Mutational analysis of a minibinder against a PTS EIIB domain

The target was a PTS EIIB type-2 domain-containing protein from Bacillaceae.

Target sequence: MKRIAIVCSSGLGTSLMLRIHLEHILKEWNIQANVMNIDKSSITSEFVELIIGAKQIVDSIEMNRDMELIGLEDIVDKQYLRSRLEHSTTIQQWLQLK

Starting binder sequence: MDVDRFRRRMLREADRIARRYRMLRSEARMLRALVAAIVETASPLETEEEVERRIRSYMAEHTREVRRASRRRARAAHQ

The two are predicted to dock like this:
């Protein structure tokens, strides 16, 4: 199961917008993944392949696991999000397996 | 689906929910933005029922966040 976590602060509205755009892009690319919204404090030992969220939040996440982190400078711009995903190692691997 | 008619109907529902929960102006604006984004990204293959169900799920999640934020603000009111 492909797993993506969206990490945001207590302001969930912008994270919901990110989720809408992310799910749309994944559908366009025929990638089936479980997208979940989580608080930073809820990031535990549970493994996800990709963590995405606002840069200031993502930069504070410990990088001692085999997970890709994408810190976004603009979390509501869909074209910016698409560009960042196109350069993701995780996304590129999933697209090659199709 | 008549996208413009559907969009107007769902935005009216968003406005009704925003009033019901006494959302701040910024929170209501975000709710409308979420609805618009879902309509704009809906697949032509999806039915109105499917899209509406997704919209209502997002509206419910936003409403829960609004309520949590309101409770946090109330707790901090005397600090």
């Amino acid at each position: 199961m492909k797993r993506i976590a969206i990490v945001c602060s207590s302001g969930l509205g912008t994270s919901l917008m990110l989720r809408i755009h992310l799910e749309h892009i994944l559908k366009e690319w025929n990638i089936q993944a479980n997208v979940m919204n989580i608080d930073k404090s809820s990031i535990t030992s549970e493994f996800v392949e990709l963590i995405i969220g606002a840069k200031q939040i993502v930069d504070s996440i410990e990088m001692n696991r085999d997970m890709e982190l994408i810190g976004l400078e603009d979390i509501v711009d869909k074209q910016y999000l698409r560009s960042r995903l196109e350069h993701s190692t995780t996304i590129q691997q999933w697209l090659q397996l199709k | 689906m008549d996208v413009d008619r559907f969009r107007r109907r769902m935005l009216r529902e968003a406005d009704r929910i925003a009033r019901r929960y006494r959302m701040l102006r910024s929170e209501a604006r975000m709710l409308r933005a979420l609805v618009a984004a879902i309509v704009e990204t809906a697949s032509p293959l999806e039915t109105e029922e499917e899209v509406e169900r997704r919209i209502r799920s997002y509206m419910a999640e936003h409403t829960r966040e609004v309520r949590r934020a309101s409770r946090r603000r109330a707790r901090a009111a005397h600090q």

All structures and effects on binding described here were predicted computationally, and none was measured.

1. Glu65Gln left the modelled interface essentially unchanged. In the starting design, Glu65 of the binder's third helix lay against the target's Gly11 and Leu12, whereas glutamine only grazed Leu12, Gly13 and Leu16. The glutamate had no salt bridge to lose, which may explain why removing its charge mattered little. The starting design remained the parent.

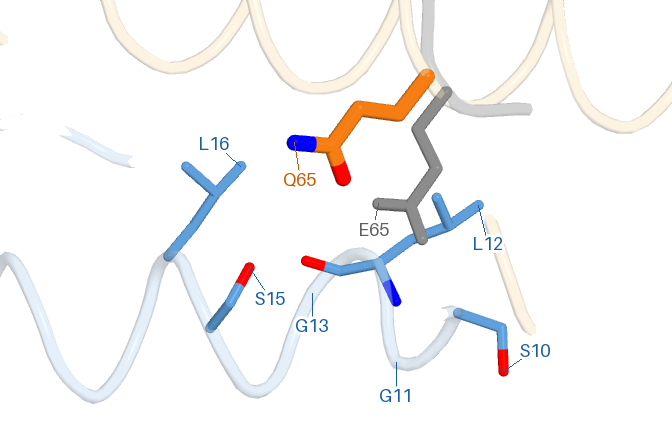
Glu65Gln near the target's Gly11, Leu12, Gly13 and Leu16, with the old side chain in gray, the new one in orange and target residues in blue. Here and below, any dashes link polar atoms that lie close in one sampled model; the description keeps to bonds found in a majority of the models.

2. With Leu34Ile and Ala37Leu together in the second helix, the modelled interface deteriorated. Leu34 had covered the target's hydrophobic Leu16, Met17 and Ile20, and isoleucine, which branches closer to the backbone, no longer reached Met17. Leu37 kept alanine's contacts with Met17 and Ile20 and added His21. The binder also gained packing from Met30 to Met17 and a salt bridge from Glu61 to Arg19. The added contacts evidently did not compensate, although the cost could not be assigned to either mutation. Both were dropped.

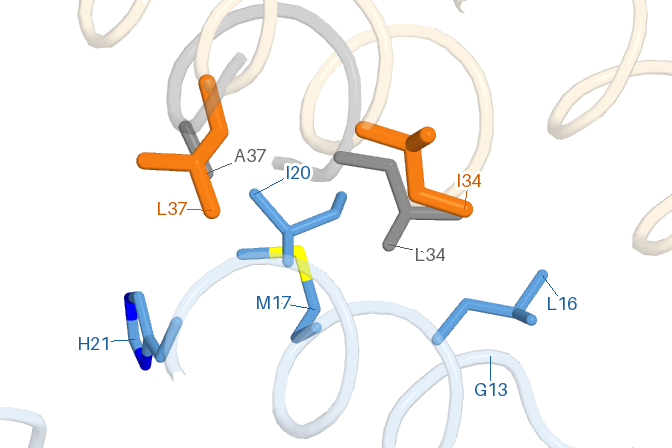
Leu34Ile and Ala37Leu beside the target's Leu16, Met17, Ile20 and His21.

3. Thr41Leu improved the modelled interface. Threonine, in the second helix, had touched only the target's His24. Leucine retained that contact, added a backbone hydrogen bond to the same residue and reached the target's Lys78, while the binder's Ala37 lost contact with Ile20. A longer, nonpolar side chain probably fitted the histidine ring better, and leucine also suits a helix better than threonine does. This variant became the parent.

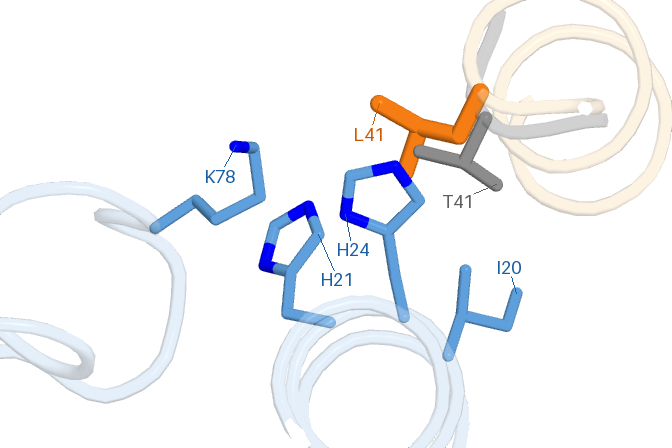
Thr41Leu among the target's Ile20, His21, His24 and Lys78.

4. Ala37Leu, now tested alone, made no appreciable difference to the modelled interface. The larger side chain extended its contacts from the target's Met17 to Ile20 and His21, but the binder's Leu41 lost Lys78. That leucine was tolerated here pointed toward Leu34Ile as the costly mutation in variant 2, though only tentatively, since the parents differed. Ala37 was retained.

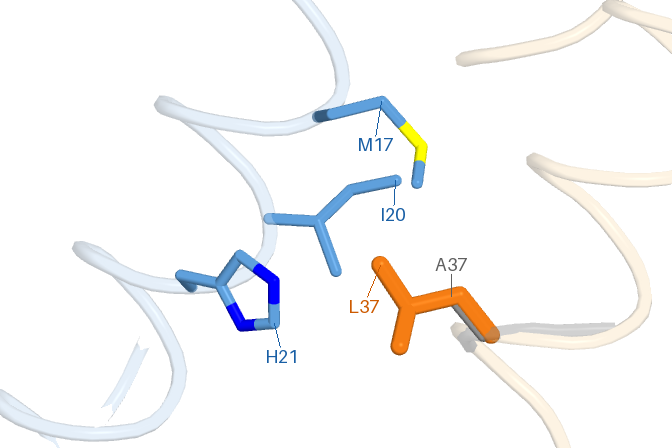
Ala37Leu facing the target's Met17, Ile20 and His21.

5. The modelled interface improved when Ala33Ser was combined with Ala76Arg. Position 33, in the second helix, only skimmed the target's Met17 with either side chain, and position 76, late in the third helix, made no stable target contact before or after. A salt bridge appeared between the binder's Glu61 and the target's Arg19, but it had also appeared in variant 2. The contacts thus offered no clear explanation, and neither mutation could be credited separately. Both were carried forward.

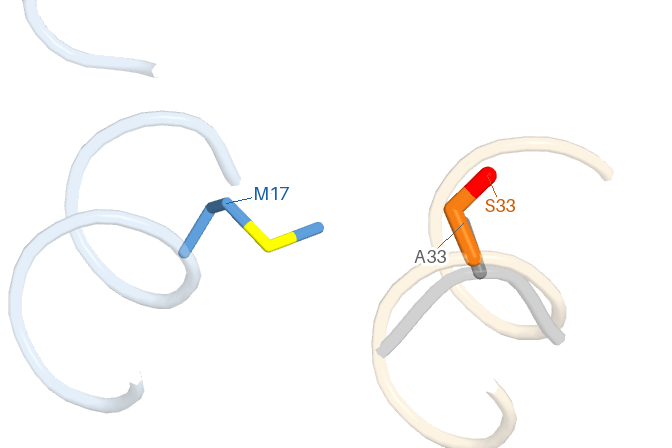
Ala33Ser next to the target's Met17.

6. After Glu65Met, the modelled interface was about the same as the parent's. Glutamate had only brushed the target's Ser10, Gly11, Gly13 and Leu16, whereas the flexible, nonpolar methionine settled against Gly11 and Leu16. The salt bridge from the binder's Glu61 to Arg19 disappeared. Either these changes offset each other or neither mattered much, and the mutation was not kept.

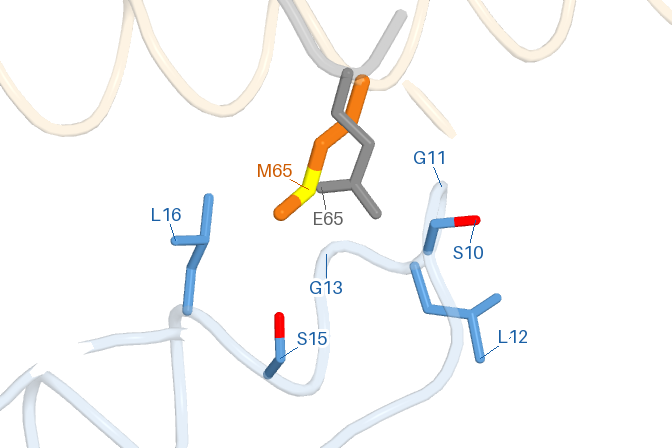
Glu65Met near the target's Ser10, Gly11, Gly13 and Leu16.

7. Leu41Ile with Glu65Arg caused a large deterioration of the modelled interface. The binder shifted on the target, and Ile41 met Ile20 in place of leucine's partners, His24 and Lys78. Arg65 made no stable contact, and the binder's Ala37 left Met17. Isoleucine shares threonine's branching at the beta carbon, so its shape may have suited His24 poorly, but a contribution from the charge reversal at position 65 could not be excluded. The parent was retained.

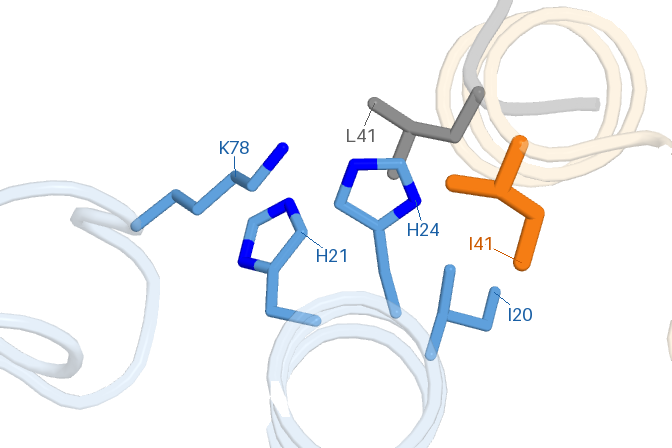
Leu41Ile with the target's Ile20, His21, His24 and Lys78.

8. Ala42Phe produced an improvement in the modelled interface. Alanine at this second-helix position had made no lasting contact, whereas the phenyl ring lay against the target's Glu23 and His24. Elsewhere, the binder's Leu45 met the target's Lys27, the binder's Glu27 met Leu12, and Leu41 regained its backbone hydrogen bond to His24. The Leu41 contact with Lys78 and the Glu61 salt bridge with Arg19 were lost. The ring probably extended the interface along the target helix by covering the histidine and the aliphatic part of the glutamate. This variant became the parent.

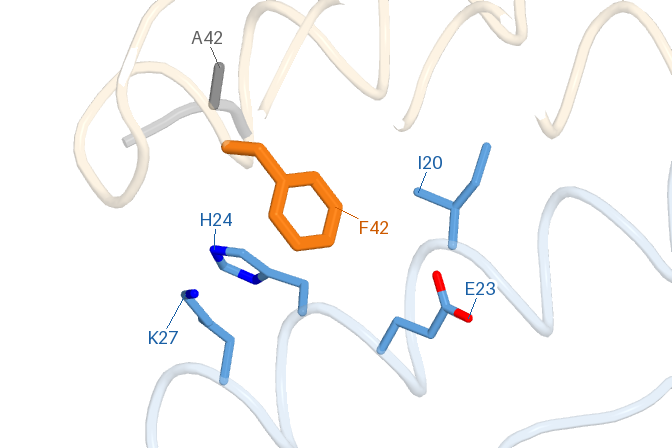
Ala42Phe alongside the target's Ile20, Glu23, His24 and Lys27.

9. The modelled interface deteriorated sharply with Leu41Gln. Glutamine still touched the target's His24, but the backbone hydrogen bond was absent. The binder's Phe42 also came away from Glu23 and His24, and Leu45 from Lys27. A polar side chain of comparable size apparently could not hold this end of the second helix in place, so Leu41 stayed.

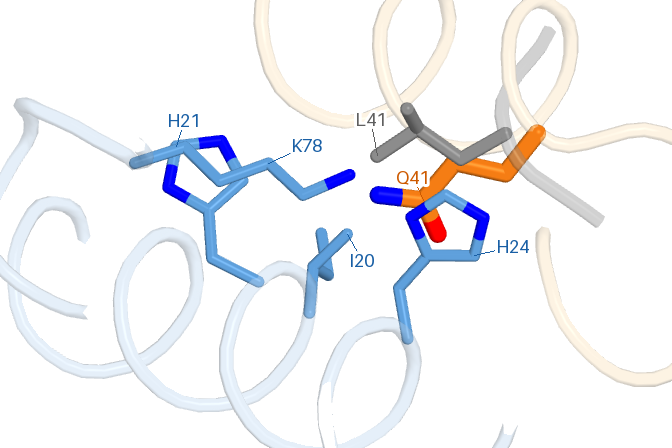
Leu41Gln near the target's Ile20, His21, His24 and Lys78.

10. Leu41Thr, a return to the starting residue, also made the modelled interface deteriorate severely. Threonine kept contact with the target's His24, and the binder's Ala37 regained Ile20, but the backbone hydrogen bond and the packing of Phe42 and Leu45 were lost again. Touching His24 was therefore not sufficient. Leucine's shape and nonpolar character together seemed to position its neighbors, and it was retained.

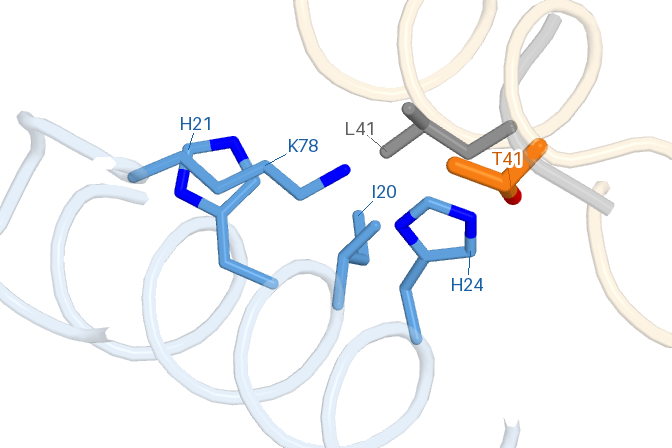
Leu41Thr beside the target's Ile20, His21, His24 and Lys78.

11. Combining Phe42Gln with Val66Ser led the modelled interface to deteriorate. Gln42 kept neither of the ring's contacts with the target's Glu23 and His24, and Ser66, in the third helix, only grazed the Leu12 that valine had rested on. The binder's Leu45 and Glu46 stopped packing against Lys27, and its Arg54 lost a salt bridge to Glu23, although Leu41 recovered Lys78. Most losses clustered around position 42, which implicated the missing ring without isolating it. Neither mutation was kept.

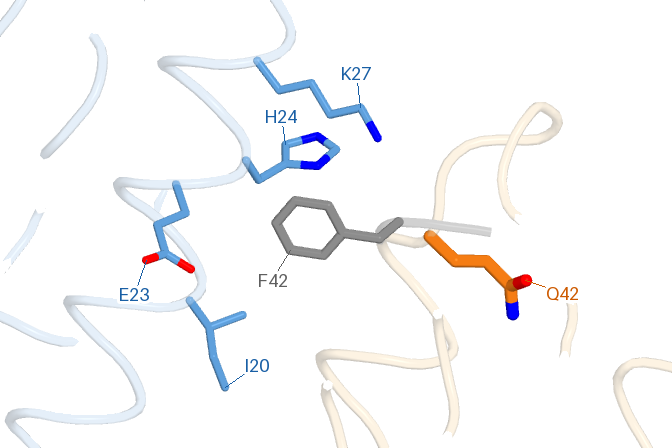
Phe42Gln opposite the target's Ile20, Glu23, His24 and Lys27.

12. A steep deterioration of the modelled interface followed Leu45Lys. Leucine, in the loop after the second helix, had rested against the target's Lys27, probably along its hydrocarbon stem, whereas lysine found no stable partner. The binder also lost the Leu41 hydrogen bond to His24, the Phe42 contact with Glu23 and the distant Glu27 contact with Leu12. Loss of nonpolar packing was a plausible cause, perhaps compounded by repulsion between the lysines. The parent was unchanged.

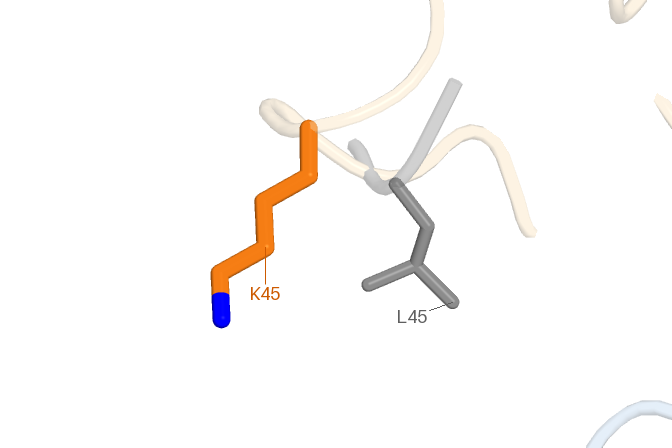
Leu45Lys with the old binder overlaid on the new pose and no target residue near enough to be drawn.

13. With Phe42His and Tyr58Trp, the modelled interface deteriorated drastically. The variant could not be placed reliably on the target, so its contacts could not be interpreted. In the parent, Phe42 had covered the target's Glu23 and His24. Tyr58, in the third helix, had lain across Leu16, Arg19, Ile20 and Glu23, hydrogen bonding to Glu23 and to the backbone of Arg19 and Ile20. Histidine is more polar than phenylalanine, and tryptophan is bulkier than tyrosine and lacks its hydroxyl, so either could have been disruptive. Both were discarded.

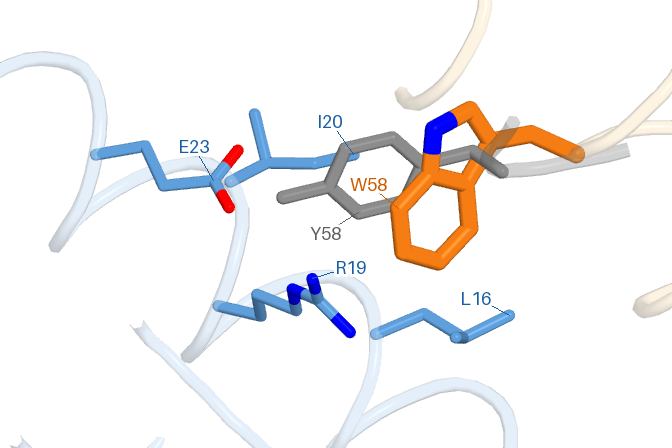
Tyr58Trp with the target's Leu16, Arg19, Ile20 and Glu23.

14. Leu45Gln made the modelled interface deteriorate substantially. Glutamine did not keep leucine's contact with the target's Lys27. The binder's Phe42 lost Glu23 and His24 and its Glu27 lost Leu12, while Leu41 picked up Lys78. Because glutamine is uncharged, repulsion alone could not account for the results at position 45, and a need for nonpolar packing fitted both substitutions. Leu45 was retained.

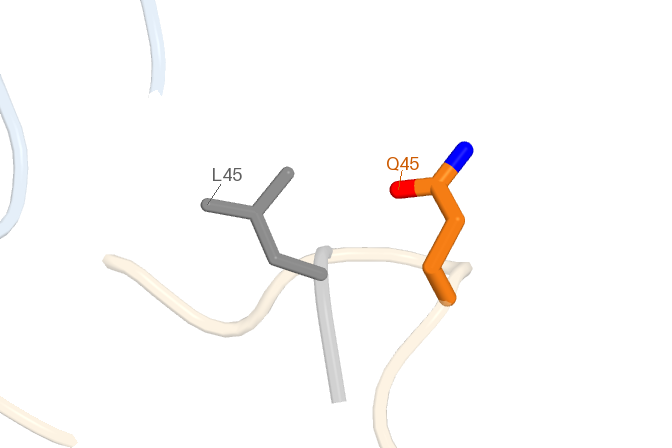
Leu45Gln with the old binder superimposed on the new pose and no target residue within drawing range.

15. Met30Ser together with Glu65Trp had little net effect on the modelled interface. Serine gave up the contact that methionine had made from the second helix to the target's Gly13. Tryptophan kept glutamate's contact with Leu12 and spread onto the target's Cys8, Leu16 and Asn37, while the binder's Glu27 left Leu12. Gains and losses may have cancelled, or both positions may simply have been permissive. The pair was not carried forward.

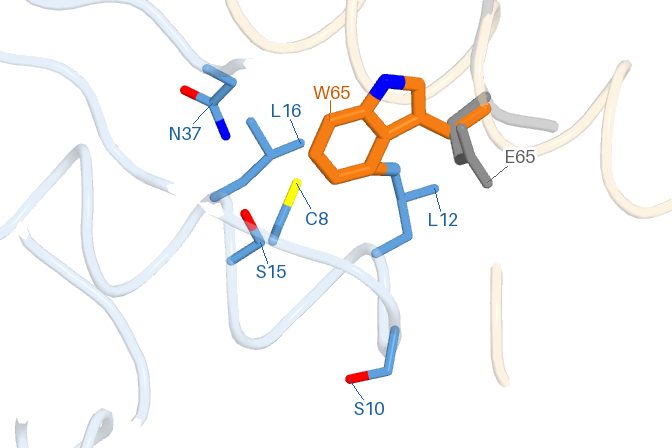
Glu65Trp among the target's Cys8, Leu12, Leu16 and Asn37.

16. The modelled interface held steady with Val66Tyr. Valine had contacted Leu12 in the target's loop, and the larger tyrosine made no stable contact at all. This contact thus appeared dispensable, which strengthened the suspicion that Phe42Gln had caused the decline in variant 11. The parent kept Val66.

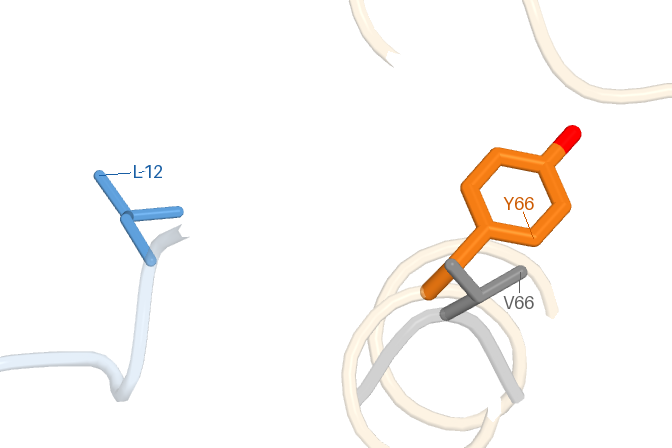
Val66Tyr near the target's Leu12.

17. Leu45His combined with Tyr58Asn brought a pronounced deterioration of the modelled interface. His45 made no stable contact in place of leucine's packing against the target's Lys27. The short Asn58 only grazed Leu16 and Ile20, without tyrosine's broad packing or hydrogen bonds. The binder's Phe42 also lost Glu23 and His24, and Glu46 stopped packing against Lys27. Since polar replacements of Leu45 had been very costly alone, the share due to Tyr58Asn remained unknown. Both mutations were dropped.

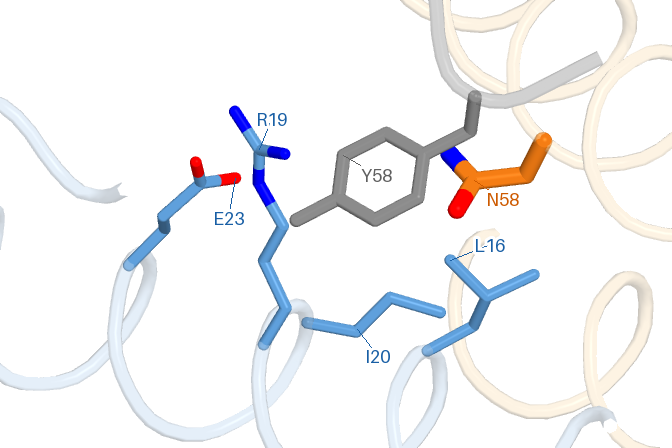
Tyr58Asn facing the target's Leu16, Arg19, Ile20 and Glu23.

18. His62Asn neither improved nor degraded the modelled interface noticeably. This third-helix position exchanged a contact with the target's Leu12 for one with Leu16, suggesting that the histidine ring was not specifically required. The parent was retained.

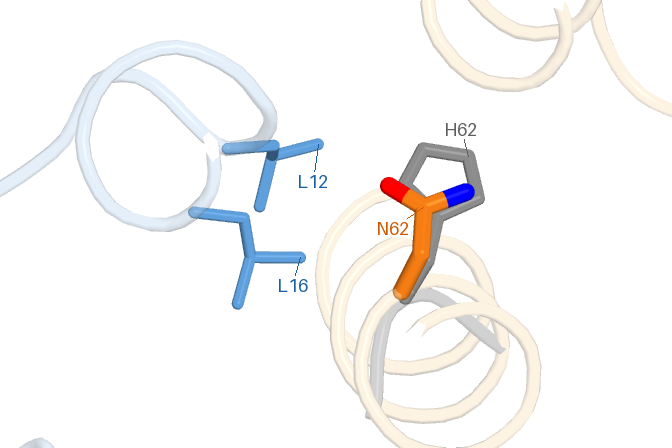
His62Asn by the target's Leu12 and Leu16.

19. Glu65Gln, repeated in the current parent, again left the modelled interface much as it was. Glutamate had rested on the target's Leu12, whereas glutamine only brushed Gly13 and Leu16. The binder's Glu27 and His62 also left Leu12, and Tyr58 stopped packing against Glu23. The lack of a penalty suggested once more that individual contacts with Leu12 contributed little. The mutation was not kept.

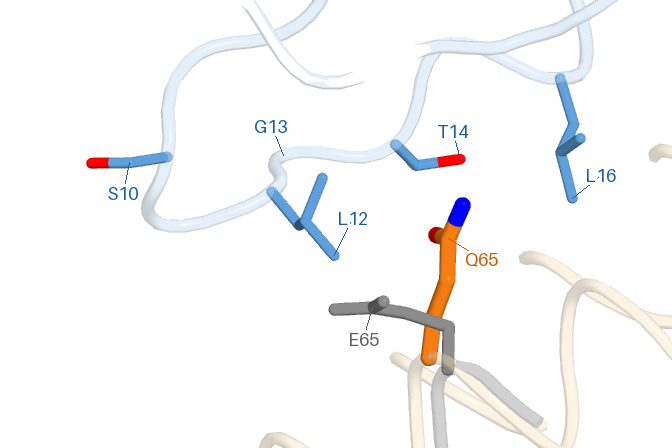
Glu65Gln near the target's Leu12, Gly13 and Leu16.

The best design overall was variant 8, which carried Ala33Ser, Thr41Leu, Ala42Phe and Ala76Arg. Its modelled interface was greatly improved over that of the starting design and was predicted with confidence.

Final binder sequence: MDVDRFRRRMLREADRIARRYRMLRSEARMLRSLVAAIVELFSPLETEEEVERRIRSYMAEHTREVRRASRRRARRAHQ

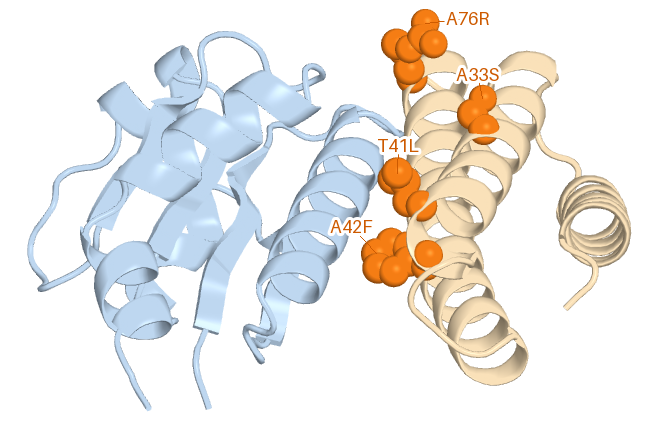
The final complex, with the target in pale blue, the binder in pale orange and side chains differing from the start as orange spheres.

Overall, the predictions favored a binder that covered the target helix from Leu16 to Lys27, with nonpolar side chains over its far end. The clearest preferences were for leucine at binder position 41 against the target's His24, phenylalanine at 42 against Glu23 and His24, and leucine at 45 against Lys27. These appeared to act as a unit, since replacing one tended to dislodge its neighbors. The binder's Leu34, Ala37 and Ile38 covered the target's Leu16, Met17 and Ile20, while Tyr58 combined aromatic packing with hydrogen bonds, although Leu34 and Tyr58 were replaced only in paired mutations. Salt bridges from the binder's Glu46 to Lys27 and from Arg54 to Glu23 completed the site but were not tested directly.

The predictions argued against polar residues at binder positions 41 and 45 and, less conclusively, against polar residues at 42, isoleucine at 34 or 41, and replacement of Tyr58. Positions 62, 65 and 66, near the target's Leu12 loop, tolerated several substitutions without benefit, and extra bulk at 37 or 65 added contacts without improving predicted binding.